The target is the addiction module toxin RelE from an unclassified member of the Spirochaetota.

Target sequence: MSKLKYNIFYSDEVFSHLLSIDKKYWPQIKHKIIEQLIHEPDTETRNRKPLSNPPIDDRWELRFGPQNCFRVFYKIDYHNNEVLILAIGVKIKEKLYIGKKEIKL

Starting nanobody, numbered sequentially along the chain: QVQLQESGGGLVQAGGSLRLSCAASGSISSDDYMGWYRQAPGKQRELLASITSGGRTNYADSVKDRFTISRDNAKNTVYLQINSLKPEDTAVYYCNSRSNDIEEPDKYYWGQGTQVTVSS

All structures and binding outcomes here are computer predictions, not measurements.

## N100D

The N100D variant is predicted to bind less well than its parent, the starting nanobody. In CDR3, N100 hydrogen-bonds to the backbone of target I8 and Y10 and packs against F9 and Y10. Aspartate keeps the shape but trades a hydrogen-bond donor for a negative charge, which may sit poorly beside a strand's carbonyls. The variant has no reliable pose, so this is an inference.

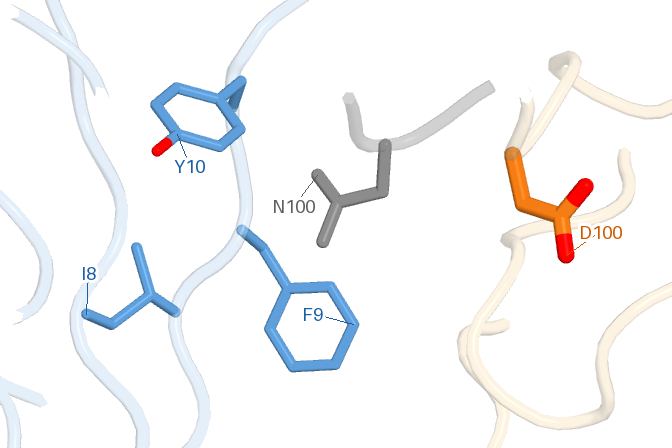
N100D overlaid on the parent's pose near target I8, F9 and Y10, with the old side chain gray, the new one orange and target residues blue. Dashes in these pictures mark polar contacts in a single prediction; some don't hold up in repeat predictions, and the text doesn't count them.

## Y33D and T52I

Carrying Y33D and T52I, the nanobody underperforms the parent in predicted binding. Y33 in CDR1 lies against target F9 and Y10, and T52 in CDR2 also touches F9. Replacing a ring with a carboxylate plausibly spoils this aromatic packing, but the variant does not dock convincingly, and the bulkier isoleucine could also be responsible.

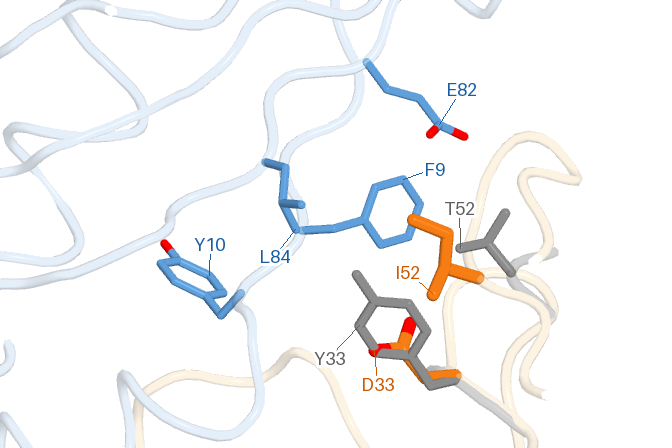
Y33D and T52I overlaid on the parent's pose, with target F9, Y10, E82 and L84.

## D101L

Predicted affinity is compromised by D101L. This CDR3 aspartate forms a salt bridge with K30 on a target helix. Leucine cannot pair with the lysine's charge, which probably explains why no dependable complex emerges.

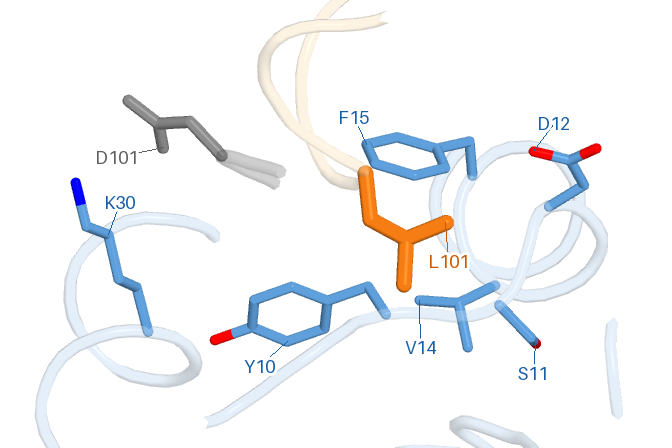
D101L overlaid on the parent's pose, with target Y10, D12, F15 and K30 among the residues drawn.

## P105A

For P105A, the result is a predicted gain over the parent. The CDR3 proline packs against target F15 and W26, while alanine keeps these partners and reaches L18 too. A small side chain without proline's backbone constraint may let the loop settle better onto this hydrophobic patch.

The whole pose shifts. Binder Y33 now packs against and hydrogen-bonds to target D12, binder R56 leaves target D77 for F9, and binder R98 loses its hydrogen bond to the target's Y10 backbone. This variant becomes the parent.

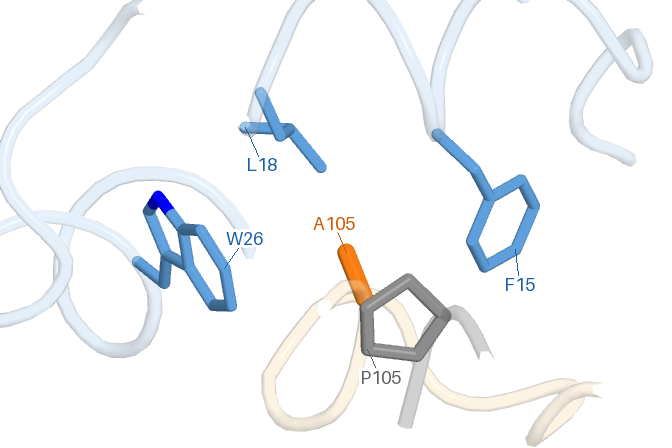
P105A with target F15, L18 and W26.

## I102L and A105G

With I102L and A105G, the nanobody falls far short of the parent in modelled binding. I102 in CDR3 sits among target Y10, F15, L18 and the long side chain of K30, sharing the hydrophobic patch with binder A105. Leucine changes the branching, while glycine removes a methyl group and loosens the backbone. No credible pose results, and this pair alone cannot tell us which change matters.

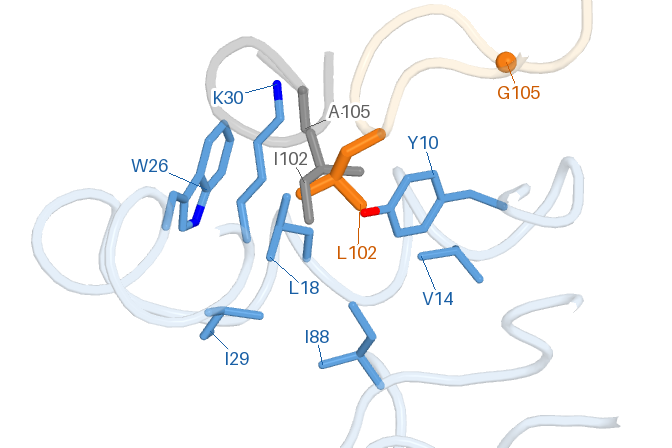
I102L and A105G, with target Y10, L18, W26 and K30 among the residues drawn.

## I102L

Predicted affinity is essentially unaltered by I102L alone. Leucine packs against the same target residues, Y10, F15, L18 and K30, so the site appears to accept either aliphatic shape. This points to A105G as the main cause of the preceding loss, at least alongside leucine. The parent keeps I102.

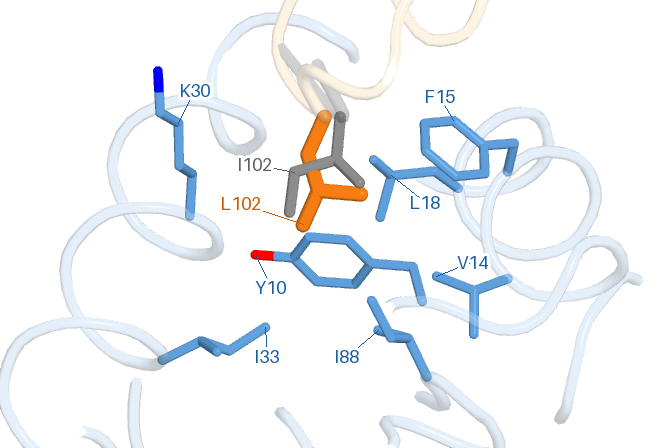
I102L, with target Y10, F15, L18 and K30 among the residues drawn.

## R98Y and I102Y

The R98Y and I102Y variant shows a large predicted loss relative to the parent. R98 in CDR3 makes a salt bridge with target D12 and rests against F15, and tyrosine cannot supply that charge. At binder position 102, a polar-tipped ring may fit badly where aliphatic chains are comfortable. Either could account for the lack of a trustworthy pose.

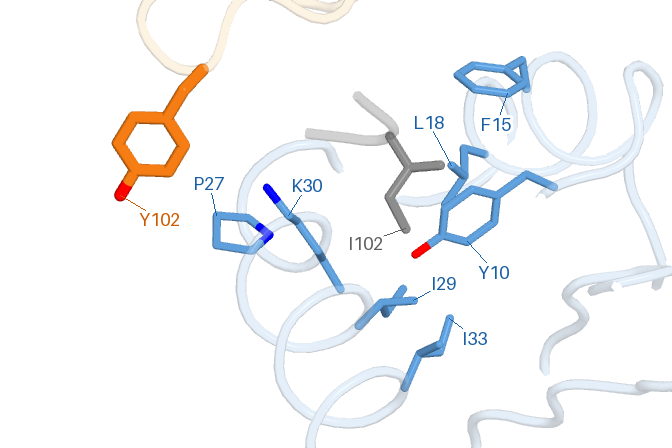
I102Y overlaid on the parent's pose, with target Y10, F15, L18 and K30 among the residues drawn.

## A105L

Carrying A105L, the nanobody is expected to bind less well than the parent. Alanine touches target F15, L18 and W26, whereas leucine keeps F15 but otherwise lies against Y10 and V14, in a shifted pose. Binder Y33 trades target D12 for the Y10 backbone, binder T52 picks up target F9, and binder R56 leaves F9 and regains its salt bridge to D77. Leucine seems too large to sit where alanine does.

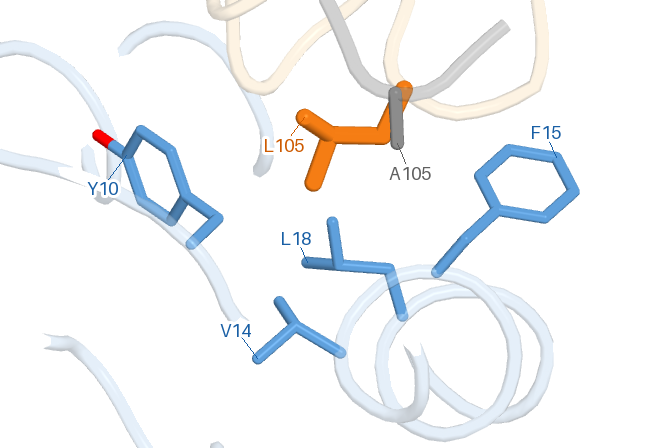
A105L, with the parent overlaid on the new pose, beside target Y10, V14, F15 and L18.

## D101F

Predicted affinity drops sharply with D101F. The salt bridge to target K30 is again removed, and again no reliable pose is found. With both leucine and phenylalanine faring poorly, the position appears to need its charge more than hydrophobic surface.

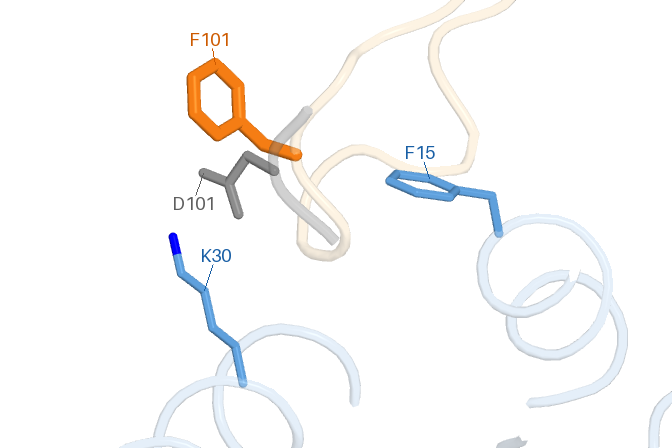
D101F with target F15 and K30.

## R98G and S99T

For R98G with S99T, the result is a predicted loss against the parent. Glycine gives up the arginine's salt bridge to target D12 and its packing on F15, and makes no stable contact in return. Next along CDR3, threonine only grazes target F15, just as serine does. The contacts suggest the missing arginine is the cause, although neither mutation is tested alone.

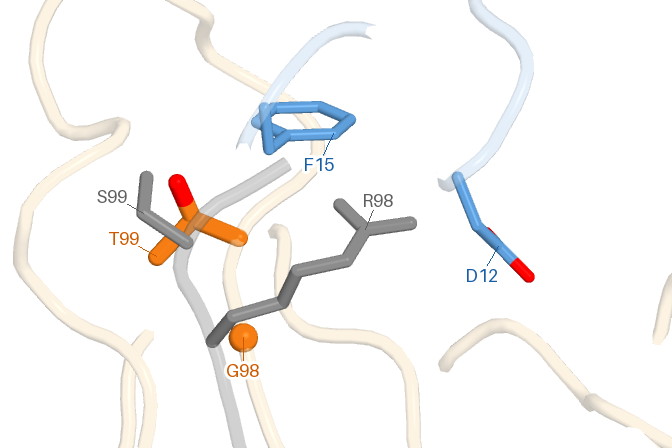
R98G and S99T with target D12 and F15.

## R56M and R98W

With R56M and R98W, the nanobody underperforms the parent by a wide margin in predicted binding. R56 in CDR2 lies against target F9 and pairs with E82, while binder R98 pairs with target D12. Methionine and tryptophan can pack, but neither complements an acid. The variant finds no convincing pose, consistent with lost charge pairing, though the effects cannot be separated.

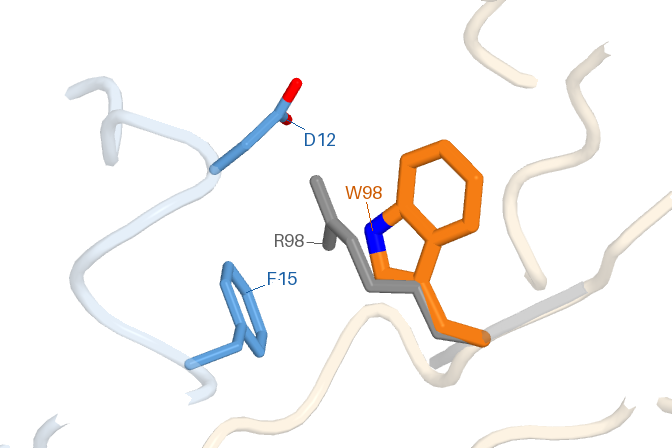
R98W overlaid on the parent's pose, with target D12 and F15.

## N100W

Predicted affinity is severely compromised by N100W. In the current parent, N100 only brushes target F15, so lost contacts hardly explain the absence of a dependable pose. Since aspartate also fares poorly, asparagine may help shape CDR3, with little tolerance for added bulk or charge.

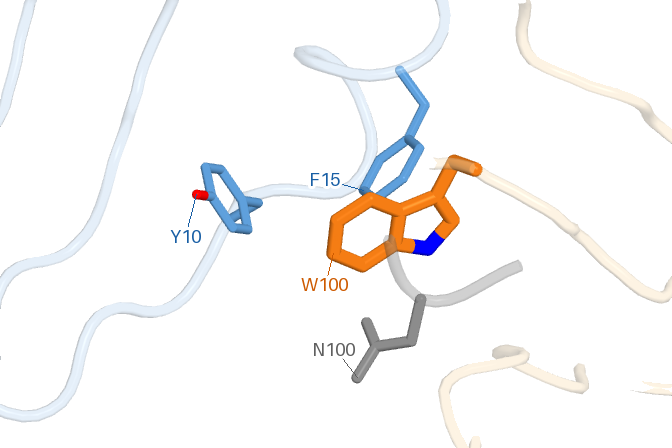
N100W overlaid on the parent's pose, with target Y10 and F15.

## D106Y

The D106Y variant shows a large predicted loss relative to the parent. D106 in CDR3 packs against target K23 and W26 and forms a salt bridge with K23. Tyrosine removes the charge and adds a bulky ring, and no credible complex results. Like K30, this target lysine seems best met by an acid.

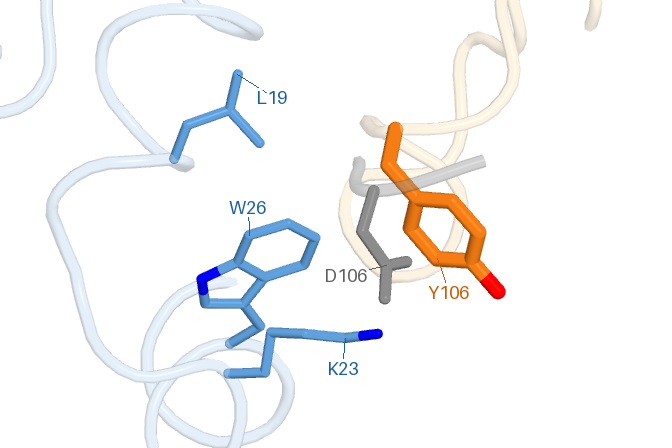
D106Y with target L19, K23 and W26.

## Y33W and R56K

Carrying Y33W and R56K, the nanobody outperforms the parent in predicted binding. Tryptophan gives up the tyrosine's packing and hydrogen bond with target D12 and lies against F9 instead. Lysine preserves the arginine's contact with F9 and salt bridge to E82, and also packs against E82.

Elsewhere, binder T52 touches target F9, and binder R98 packs on target D12 and recovers its hydrogen bond to the Y10 backbone, while binder D106 loses its packing on target K23. Keeping the ring and the charge while adjusting their shapes may improve the fit, but neither mutation can take the credit alone. Both go into the new parent.

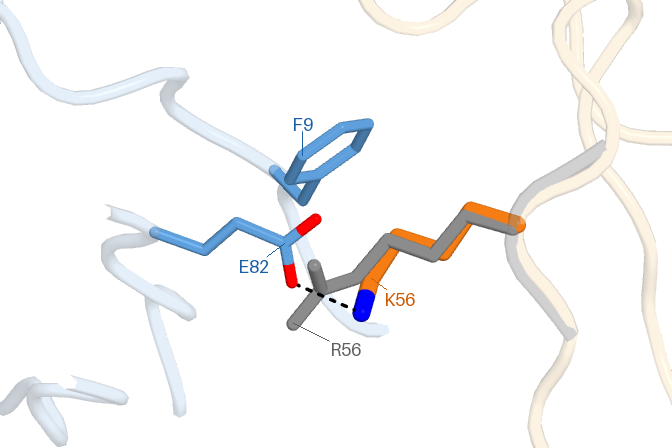
R56K, with the parent overlaid on the new pose, beside target F9 and E82.

## A105W

Predicted affinity declines with A105W. Tryptophan keeps target F15 and L18 but exchanges W26 for V14. The neighboring binder residue, D106, loses its salt bridge to target K23 and its packing on W26. The large ring probably pushes this stretch of CDR3 away from those residues.

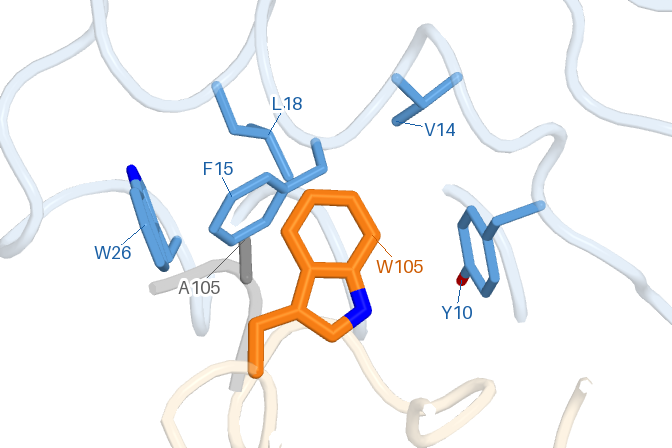
A105W with target Y10, V14, F15, L18 and W26.

## S99L and A105I

For S99L with A105I, the result is a steep predicted loss against the parent. Binder S99 only skims target F15, while A105 nestles against F15, L18 and W26. Both mutations add bulk, and no reliable pose remains. Crowding at 105 would agree with the leucine and tryptophan results there, but S99L may contribute too.

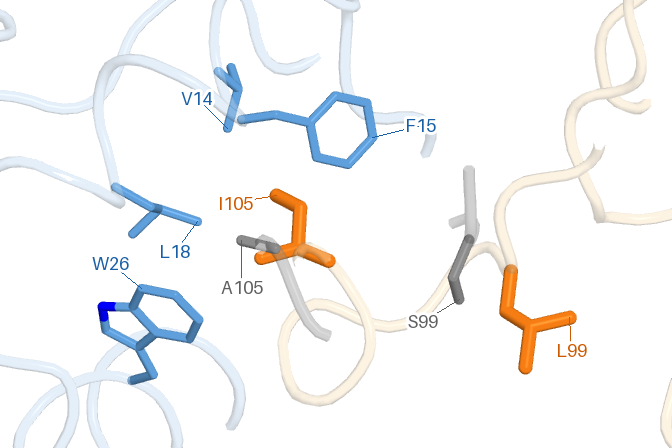
S99L and A105I with target V14, F15, L18 and W26.

## Y108R

With Y108R, the nanobody surpasses the parent in modelled binding. The CDR3 tyrosine packs against target F15, whereas arginine forms a salt bridge with D12, which binder R98 also engages. Binder W33 moves from target F9 to D12 and binder D106 regains its packing on target K23, while binder T52 and K56 lose their packing on target F9 and E82, respectively. The added charge pairing plausibly outweighs the lost packing, and the mutation is kept.

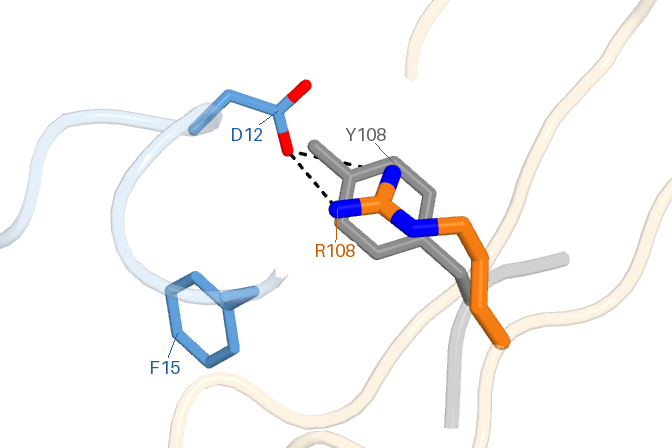
Y108R with target D12 and F15.

## What the predictions favor

The best design carries Y33W, R56K, P105A and Y108R. It is predicted to bind far better than the starting nanobody, with moderate confidence in the modelled interface.

Final sequence: QVQLQESGGGLVQAGGSLRLSCAASGSISSDDWMGWYRQAPGKQRELLASITSGGKTNYADSVKDRFTISRDNAKNTVYLQINSLKPEDTAVYYCNSRSNDIEEADKRYWGQGTQVTVSS

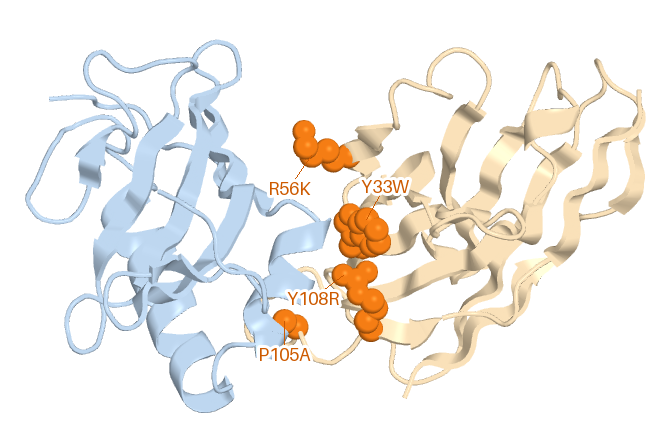
The final complex, with the target pale blue, the binder pale orange and side chains that differ from the start as orange spheres.

The predictions favor a binder whose CDR3 covers the target's hydrophobic patch with modestly sized side chains. Isoleucine or leucine at binder position 102 fits among target Y10, F15, L18 and K30. Alanine at 105 suits target F15, L18 and W26 better than proline, leucine or tryptophan, and glycine also appears unfavorable.

Around this patch, the models favor complementary charges. Target D12 pairs with binder R98 and R108, with W33 packed against it and framework Y37 adding a hydrogen bond. Target E82 pairs with a basic residue at binder position 56, which also lies against target F9. On the basic side of the site, target K30 pairs with binder D101 and E103, the latter never mutated here, and target K23 pairs with binder D106.

For predicted binding, it is best to keep an aromatic residue at binder position 33 and asparagine at 100, and to avoid adding bulk at 105 or replacing the salt-bridging residues with uncharged ones.